# Editing a minibinder against an Elizabethkingia SRPBCC protein

The target is an SRPBCC family protein from Elizabethkingia miricola, or possibly one domain of it. Its site combines exposed strands with neighbouring helices.

Target sequence: KARLWNAEQNLNRYKNLLAAEAVTKEQIWKLTTDIDNWKNWDSSVEDSKLLGDFKVGSLFTLKPKGGPKVKIKLVEIEPYKKFTDLTEFPLAKMYGEHLYEETSDGLKITVTMTVKGLLSFVWVRLVAKDIVDNLVDDIANQIKNAKKL

Starting 94-residue binder: DDPEVTFKLVAWLPPGLPNVLIVILYRRDRDDVRAKVIVILFDDDDDDPRRVVPIVIVRDDDDDDDDDDPRVVEIDIYDDNGNVYVVRVELPLR

Predicted complex (target, then binder):
């Protein structure tokens, strides 16, 4: 009897949620690869600019709020699925892999940040931790803005 | 054999729940794996605050065989209208 009541509540929740439209990986891809406009959804970005075409080997600049302008290289691109960027620091490298998957279990966005090198711990403390600390809010804003496309 | 630190964030929009975002943020530093699960509810009214639900603590564990697969967690999500959503979250701990 308690199980019957619980099943009815779950069904009502399901019915209410089906009316909303889902975000697609194409909407997210369009938003995230438009590098010049990252400041419109990424609150940690003061300015960003793609230098050339969006392709492997191209550079872009990123000016984080409160930090120096850096140059970042696109090192892997699979359209509508994945891109990877590379930032070089003294004695360390930081890779940012962005993966977009539409599955039967829903849309998944995976960001993997890897810091490698003799000074990786230092650059984690100085840079990467702050990026990770803001990443949840940045992804939520990304999804919110992608719904408007 | 250079030192390496990896952070991984998985943001997941479950099917049929387009206003629900599940975020799994974890960090691997040697054998120490820590994970945090955050639930975000989007509202059509942009003035409503987002809600963050309780953090799920995940063990640094090299074992994966039990009744209640530790890689799956159920979370009850309460919105401001009193609706309850039950979401199953798979933790990518490998």
């Amino acid at each position: 009897k308690a199980r019957l009541w619980n099943a009815e509540q779950n069904l009502n929740r399901y019915k209410n949620l089906l009316a909303a439209e889902a975000v697609t990986k194409e909407q997210i891809w369009k938003l995230t690869t438009d590098i010049d406009n990252w400041k419109n959804w990424d609150s940690s970005v003061e300015d960003s600019k793609l230098l050339g075409d969006f392709k492997v080997g191209s550079l872009f600049t990123l000016k984080p709020k409160g930090g120096p302008k850096v140059k970042i290289k696109l090192v892997e691109i699979e359209p509508y699925k994945k891109f990877t960027d590379l930032t070089e620091f003294p004695l360390a490298k930081m890779y940012g892999e962005h993966l977009y998957e539409e599955t039967s279990d829903g849309l998944k966005i995976t960001v993997t940040m890897t810091v490698k090198g003799l000074l990786s711990f230092v650059w984690v403390r100085l840079v990467a931790k702050d990026i990770v600390d803001n990443l949840v809010d940045d992804i939520a804003n990304q999804i919110k803005n992608a719904k408007k496309l | 054999d250079d030192p390496e630190v990896t952070f991984k964030l998985v943001a997941w929009l479950p099917p049929g729940l387009p206003n629900v975002l599940i975020v799994i943020l974890y960090r691997r530093d040697r054998d120490d794996v820590r994970a945090k699960v955050i639930v975000i509810l989007f509202d059509d009214d942009d003035d409503d605050p987002r809600r963050v639900v309780p953090i799920v603590i995940v063990r640094d564990d090299d074992d994966d065989d039990d009744d209640d697969d530790p890689r799956v967690v159920e979370i009850d999500i309460y919105d401001d209208n009193g609706n309850v959503y039950v979401v199953r979250v798979e933790l990518p701990l490998r």

All structures and binding outcomes here are computed, not measured. Each mutant is built on, and compared with, the best design so far, called the reference. Edits always refer to binder residues.

## Asp2Tyr, Lys8Phe, Ala11Arg

Problem: What happens with two new aromatics and an arginine in and around the binder's first strand?

Solution: The mutant comes out far behind in the prediction. Previously, Asp2 touched target Gly117, Lys8 touched target Thr110, and Ala11 shared backbone hydrogen bonding with target Ile109. Now no reliable pose emerges, so the cause is unclear.

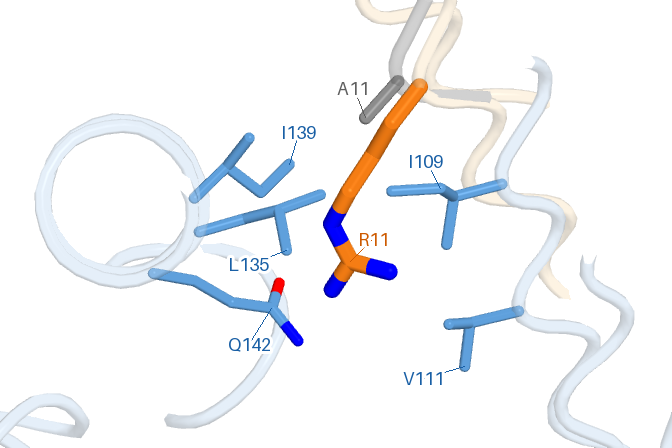
Ala11Arg near target Ile109, Leu135 and Ile139, with the old side chain gray, the new one orange and target residues blue. Dashes in these pictures mark polar contacts in a single prediction; the discussion ignores those that don't recur across predictions.

## Val10Ile, Leu13Phe

Problem: How do larger hydrophobic residues fare in the first strand and following loop?

Solution: They come out ahead in the prediction, and this mutant becomes the reference. Ile10 packs against target Lys108, where valine made little contact. Phe13 gives up leucine's backbone bond to target Leu107, but keeps target Ile143 and reaches target Val23. Added nonpolar contact may explain the gain.

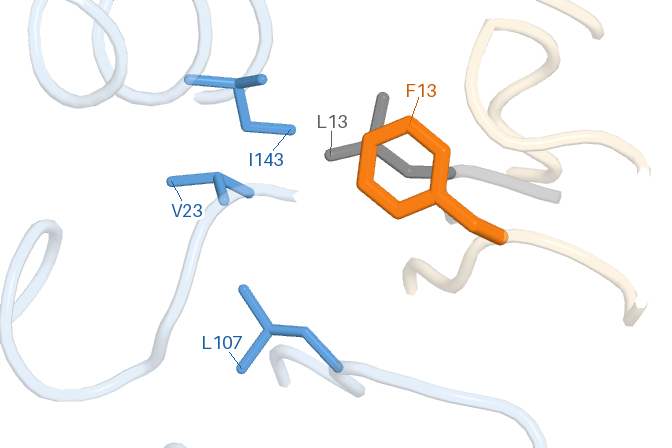
Leu13Phe with target Val23, Leu107 and Ile143.

## Leu9Glu, Leu21Gln, Pro54Glu

Problem: Can three strand positions turn polar?

Solution: The prediction puts this mutant far behind, with no dependable pose. Leu9 lay against target Leu135, Val136 and Ile139, and Leu21 against target Ile143, while Pro54 had no lasting contact. Burying polar groups against that greasy surface is probably costly.

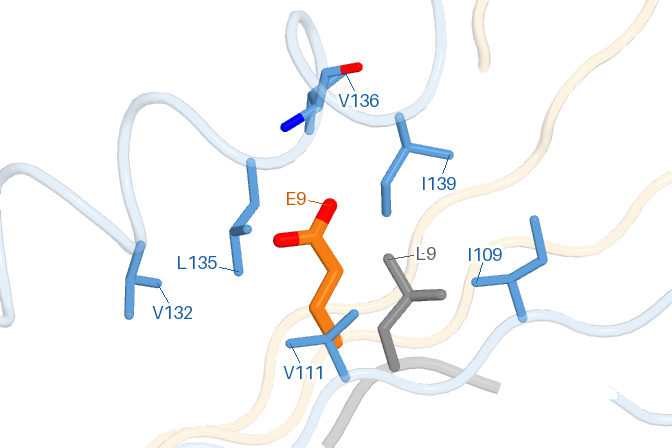
Leu9Glu with target Leu135, Val136 and Ile139.

## Glu4Leu, Pro15Glu, Phe42Ile

Problem: What follows from moving an acid from strand to loop and trading a ring for a branched chain?

Solution: The mutant comes out behind in the prediction. Leu4 still touches target Thr114 and Lys116, but cannot complement the lysine's charge. Glu15 mostly loses proline's contact with target Asp105, a like charge. Ile42 keeps target Ile143 but loses target Ala140. Any of these could contribute.

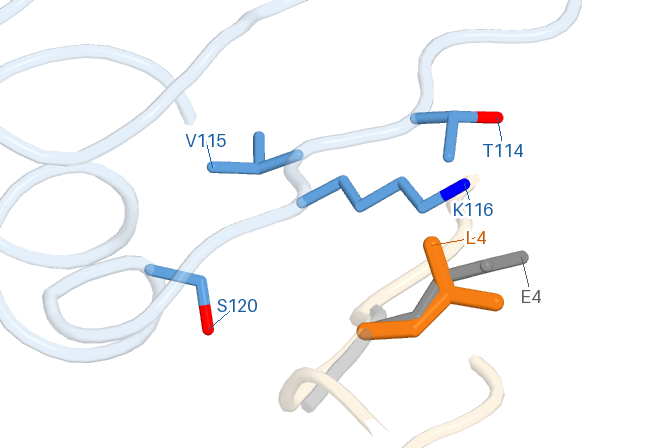
Glu4Leu with target Thr114 and Lys116.

## Thr6Val, Asp79Glu, Asp80Ser

Problem: Do three modest substitutions matter?

Solution: Together they come out behind in the prediction. Val6 packs against target Thr114, which threonine only grazed, and positions 79 and 80 have no persistent contact before or after. The pose shifts, however, separating binder Leu9 from target Val136 and binder Leu21 from target Ile143, which may be the cost.

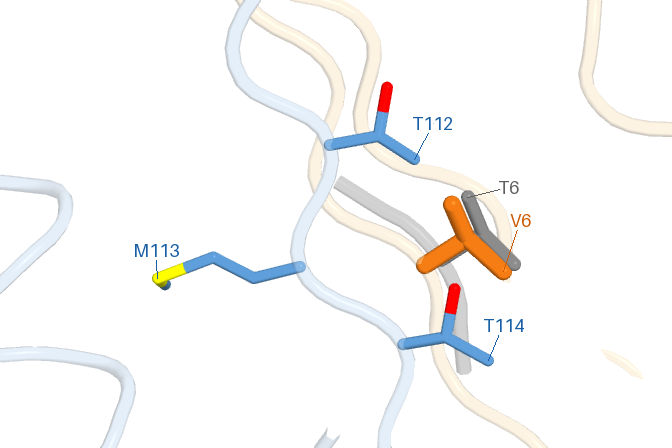
Thr6Val with target Thr112, Met113 and Thr114.

## Val5Glu, Leu9Trp, Ile77Met

Problem: How does the first strand take an acid and a large ring, with methionine added in the fifth?

Solution: In the prediction, the mutant falls behind. Backbone pairing at positions 5 and 9 survives, but Glu5 puts charge against target Phe121 and Val124. Trp9 retains target Leu135 while losing target Val136 and Ile139, suggesting a poorer fit than leucine. Met77 newly touches target Tyr14.

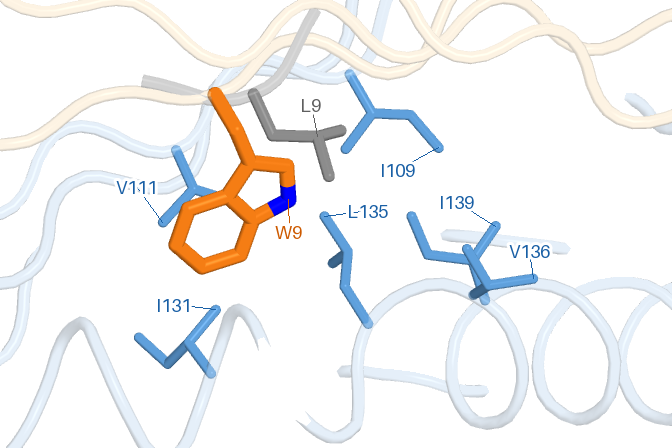
Leu9Trp with target Val111, Leu135, Val136 and Ile139.

## Trp12Tyr, Val20His, Phe42Lys

Problem: What do two ring substitutions and a positive loop residue bring?

Solution: The mutant comes out about level in the prediction, and the reference stays. Tyr12 packs against target Lys108 as tryptophan did, and position 20 still lacks a stable contact. Lys42 exchanges packing on target Ala140 and Ile143 for a salt bridge with target Glu21. Gains and losses may cancel.

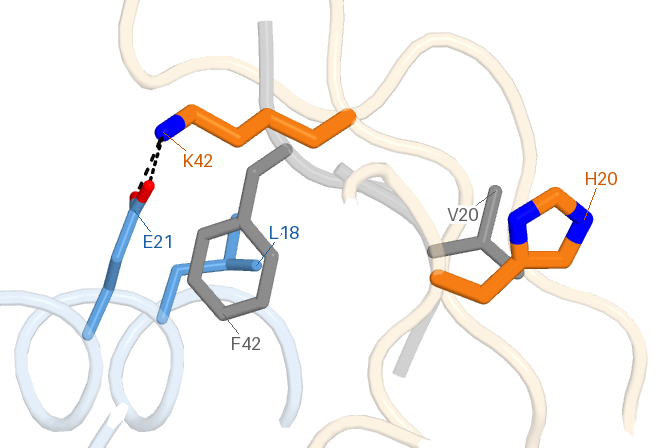
Phe42Lys and Val20His with target Leu18 and Glu21, the old binder overlaid on the new pose.

## Glu4Asn, Lys8Tyr, Ala11Phe

Problem: What if the first strand sheds two charges and gains two rings?

Solution: This combination comes out behind in the prediction. Asn4 loses target Thr114, and Tyr8 loses target Thr110. Phe11 reaches target Leu135, Val136 and Ile139, but binder Leu9 loses the latter two. The new ring may simply displace a well-placed neighbour.

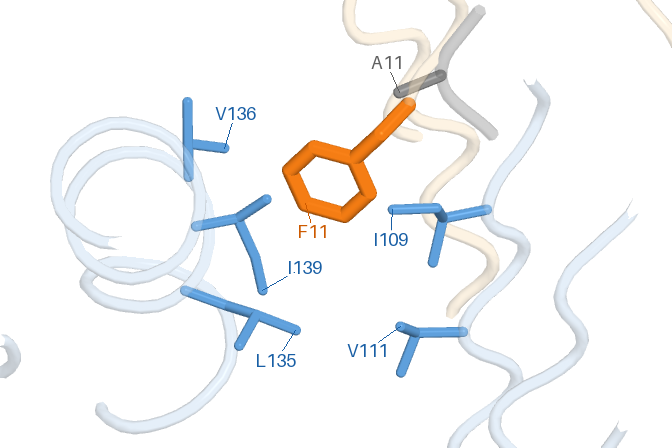
Ala11Phe with target Ile109, Leu135, Val136 and Ile139.

## Ile10Lys, Asp48Glu, Ile77Gly

Problem: How does replacing two isoleucines and lengthening a loop acid turn out?

Solution: The prediction leaves it roughly even, so the reference is unchanged. Lys10 replaces packing on target Lys108 with a nearby like charge. Glu48, like aspartate, only brushes target Lys144, and position 77 has no regular contact either way. Binder Val23 regains target Val136, perhaps offsetting any repulsion.

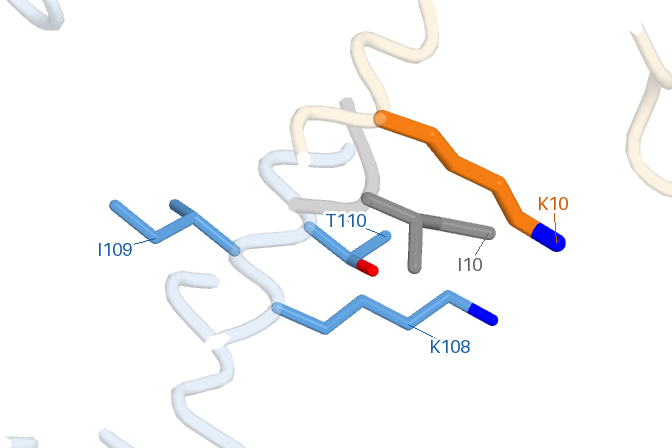
Ile10Lys with target Lys108, Ile109 and Thr110.

## Phe7Trp, Asp47Leu, Leu91Val

Problem: What comes of a larger first-strand ring and two aliphatic loop substitutions?

Solution: The mutant comes out ahead in the prediction and becomes the reference. Trp7 keeps phenylalanine's contacts with target Met113, Val124 and Val132 and adds target Ala128, plausibly filling that hydrophobic patch better. Leu47 packs against target Lys147, and binder Asp48 forms a salt bridge with target Lys144. Position 91 stays off the interface. No edit can be credited alone.

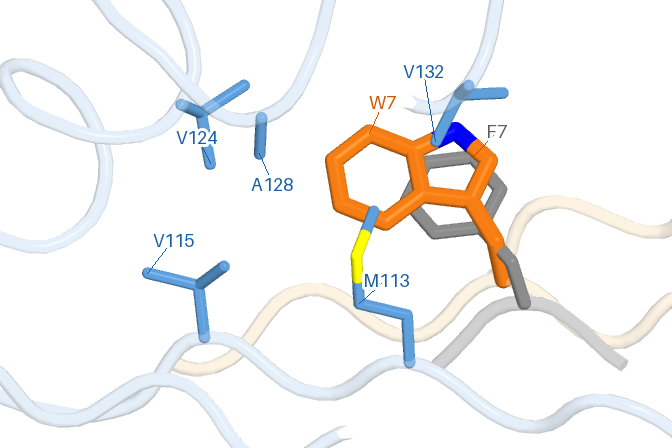
Phe7Trp with target Met113, Val124, Ala128 and Val132.

## Ile40Val, Phe42Trp, Pro49Gly

Problem: How does resizing three residues in the third strand and following loop play out?

Solution: Ahead in the prediction, this mutant is the new reference. The edited residues actually touch less: Val40 loosens from target Val136, Trp42 keeps target Ala140 but not Ile143, and Gly49 loses target Ala140. The benefit may come from rearrangement, as binder Leu47 reaches target Ile143 and binder Arg50 takes over from binder Arg51 in a salt bridge with target Asp137.

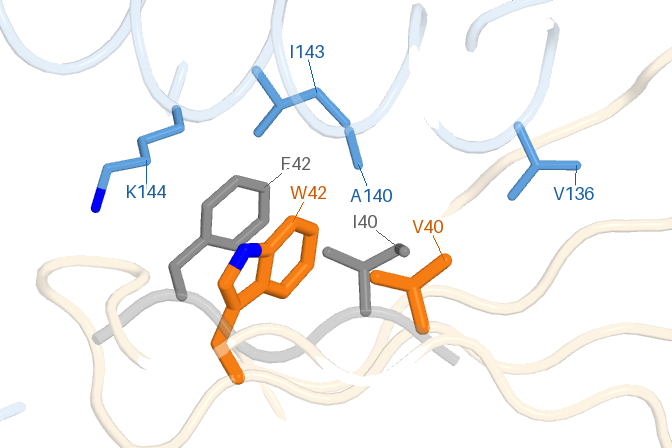
Phe42Trp and Ile40Val with target Val136, Ala140, Ile143 and Lys144.

## Lys8Arg, Leu21Phe, Asp62Leu

Problem: What is the effect of a bulkier base, a second-strand ring and a greasier loop?

Solution: The mutant lands far behind in the prediction. Arg8 adds a hydrogen bond to target Thr112, and position 62 remains out of contact. Phe21 leaves target Ile143 for target Val136, Ile139 and Ala140, while binder Leu9 and Ile38 lose target Val136. The ring may be crowding them out.

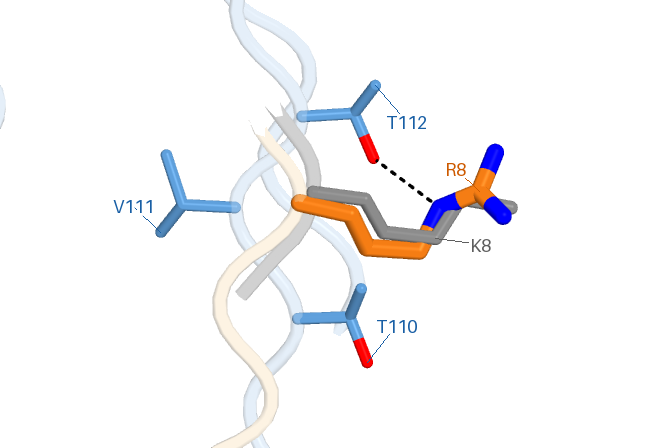
Lys8Arg with target Thr110, Val111 and Thr112.

## Pro14Arg, Leu21Phe, Arg51Pro

Problem: How does Phe21 fare when one proline is removed and another introduced?

Solution: This mutant also comes out far behind in the prediction. Arg14 gains contact with target Asp105 as binder Pro15 loses it, and Pro51 drops a faint contact with target Trp5. Phe21 again abandons target Ile143, and binder Val23 and Leu25 lose target Val136 and Val132, respectively.

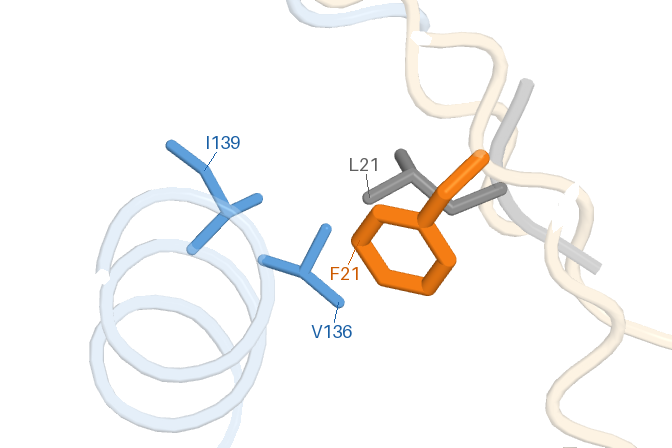
Leu21Phe with target Val136 and Ile139, the old binder overlaid on the new pose.

## Pro14Arg, Trp42Phe, Val86Thr

Problem: What if Arg14 comes with the original ring at 42 and a polar sixth-strand residue?

Solution: The prediction places the mutant behind. Arg14 hydrogen-bonds to the backbone of target Asp105, Phe42 touches target Ala140 as tryptophan did, and position 86 stays clear of the target. These contacts do not explain the decline, though binder Leu9 does lose target Ile139.

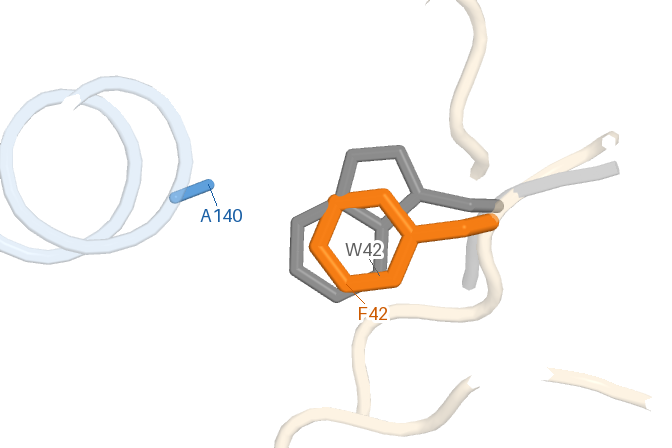
Trp42Phe with target Ala140.

## Leu21Phe, Ile22Val

Problem: What happens when Phe21 has a smaller neighbour?

Solution: The pair comes out far behind in the prediction. Position 22 has no sustained target contact before or after. Phe21 moves onto target Val136, Ile139 and Ala140, and binder Leu9 loses the first two. Suspicion of the ring grows.

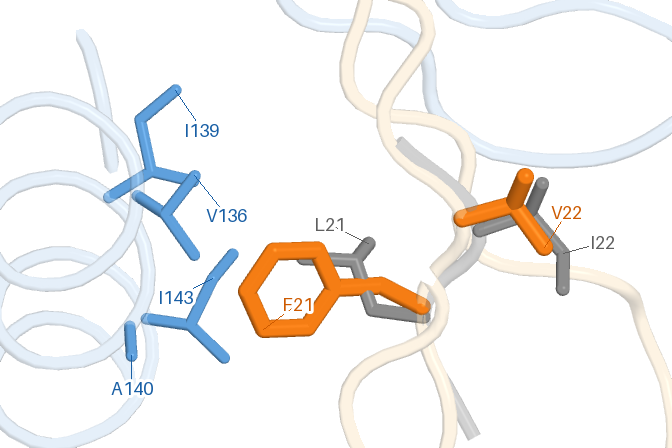
Leu21Phe and Ile22Val with target Val136, Ile139, Ala140 and Ile143.

## Arg51Pro, Ile55Gln, Ile77Val

Problem: How do the fourth and fifth strands respond to these substitutions?

Solution: The mutant falls far behind in the prediction. Gln55 loses isoleucine's packing on target Ala2 and Leu4, and Pro51 and Val77 lose light contacts with the same target strand. Binder Leu47 also leaves target Ile143, Lys144 and Lys147. Lost hydrophobic packing or a proline-distorted strand could be responsible.

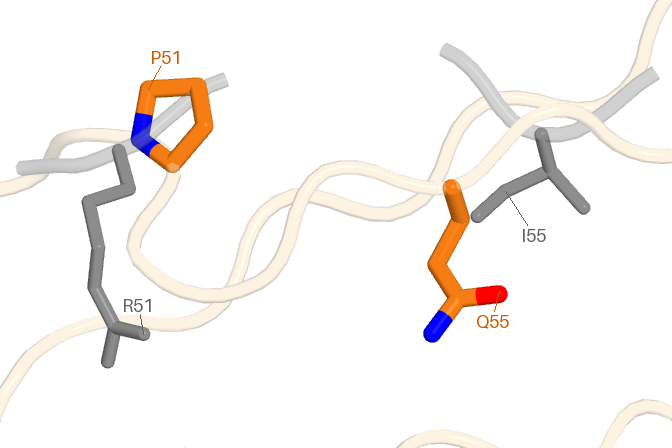
Ile55Gln and Arg51Pro, the old binder overlaid on the new pose, with no target residue near enough to draw.

## Lys8Arg, Leu21Phe

Problem: How does this pair do without Asp62Leu?

Solution: It comes out far behind in the prediction, so the decline does not require Asp62Leu. Arg8 touches target Thr110 as lysine did. Phe21 again leaves target Ile143 and takes up target Val136 and Ile139, which binder Leu9 loses. Though never tested alone, Leu21Phe is the likeliest cause.

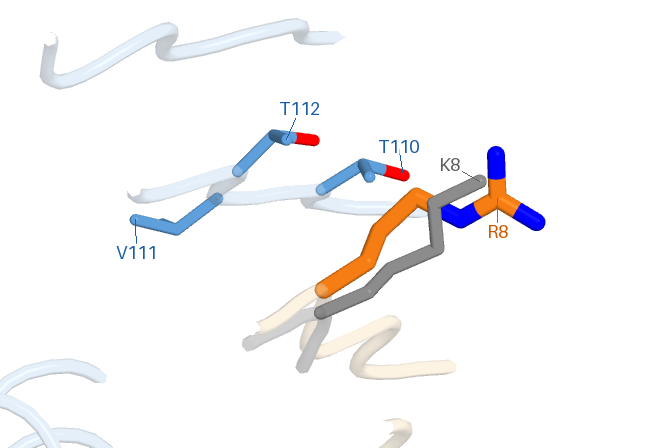
Lys8Arg with target Thr110, Val111 and Thr112.

## What this target wants from a binder

The best design comes out far ahead of the start in the prediction, with a confidently modelled interface. It carries Phe7Trp, Val10Ile, Leu13Phe, Ile40Val, Phe42Trp, Asp47Leu, Pro49Gly and Leu91Val.

Final sequence: DDPEVTWKLIAWFPPGLPNVLIVILYRRDRDDVRAKVIVVLWDDDDLDGRRVVPIVIVRDDDDDDDDDDPRVVEIDIYDDNGNVYVVRVEVPLR

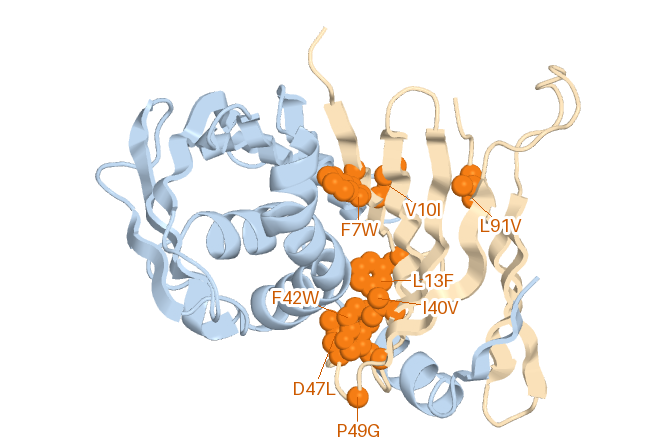
The final complex, with the target pale blue, the binder pale orange and side chains changed from the start as orange spheres.

The predictions favor backbone pairing along two target strands. Binder residues 3, 5, 7, 9 and 11 pair with the stretch from target Ile109 to Gly117, while binder Glu74, Asp76 and Tyr78 pair with target Ala2, Leu4 and Asn6.

They also favor fitted hydrophobic side chains against the helices: tryptophan at binder position 7, leucine at 9 and 21, phenylalanine at 13, tryptophan at 42 and leucine at 47. Binder Ile55 covers target Ala2 and Leu4. Around this packing, binder Glu4, Asp48 and Arg50 form salt bridges with target Lys116, Lys144 and Asp137, respectively.

With the caveat that edits always came in groups, the predictions argue against charge at binder positions 5 and 9, bulk at 9 and 11, glutamine at 21 or 55, proline at 51 and, most consistently, phenylalanine at 21. They favor a larger side chain only where it leaves its neighbours' packing largely intact.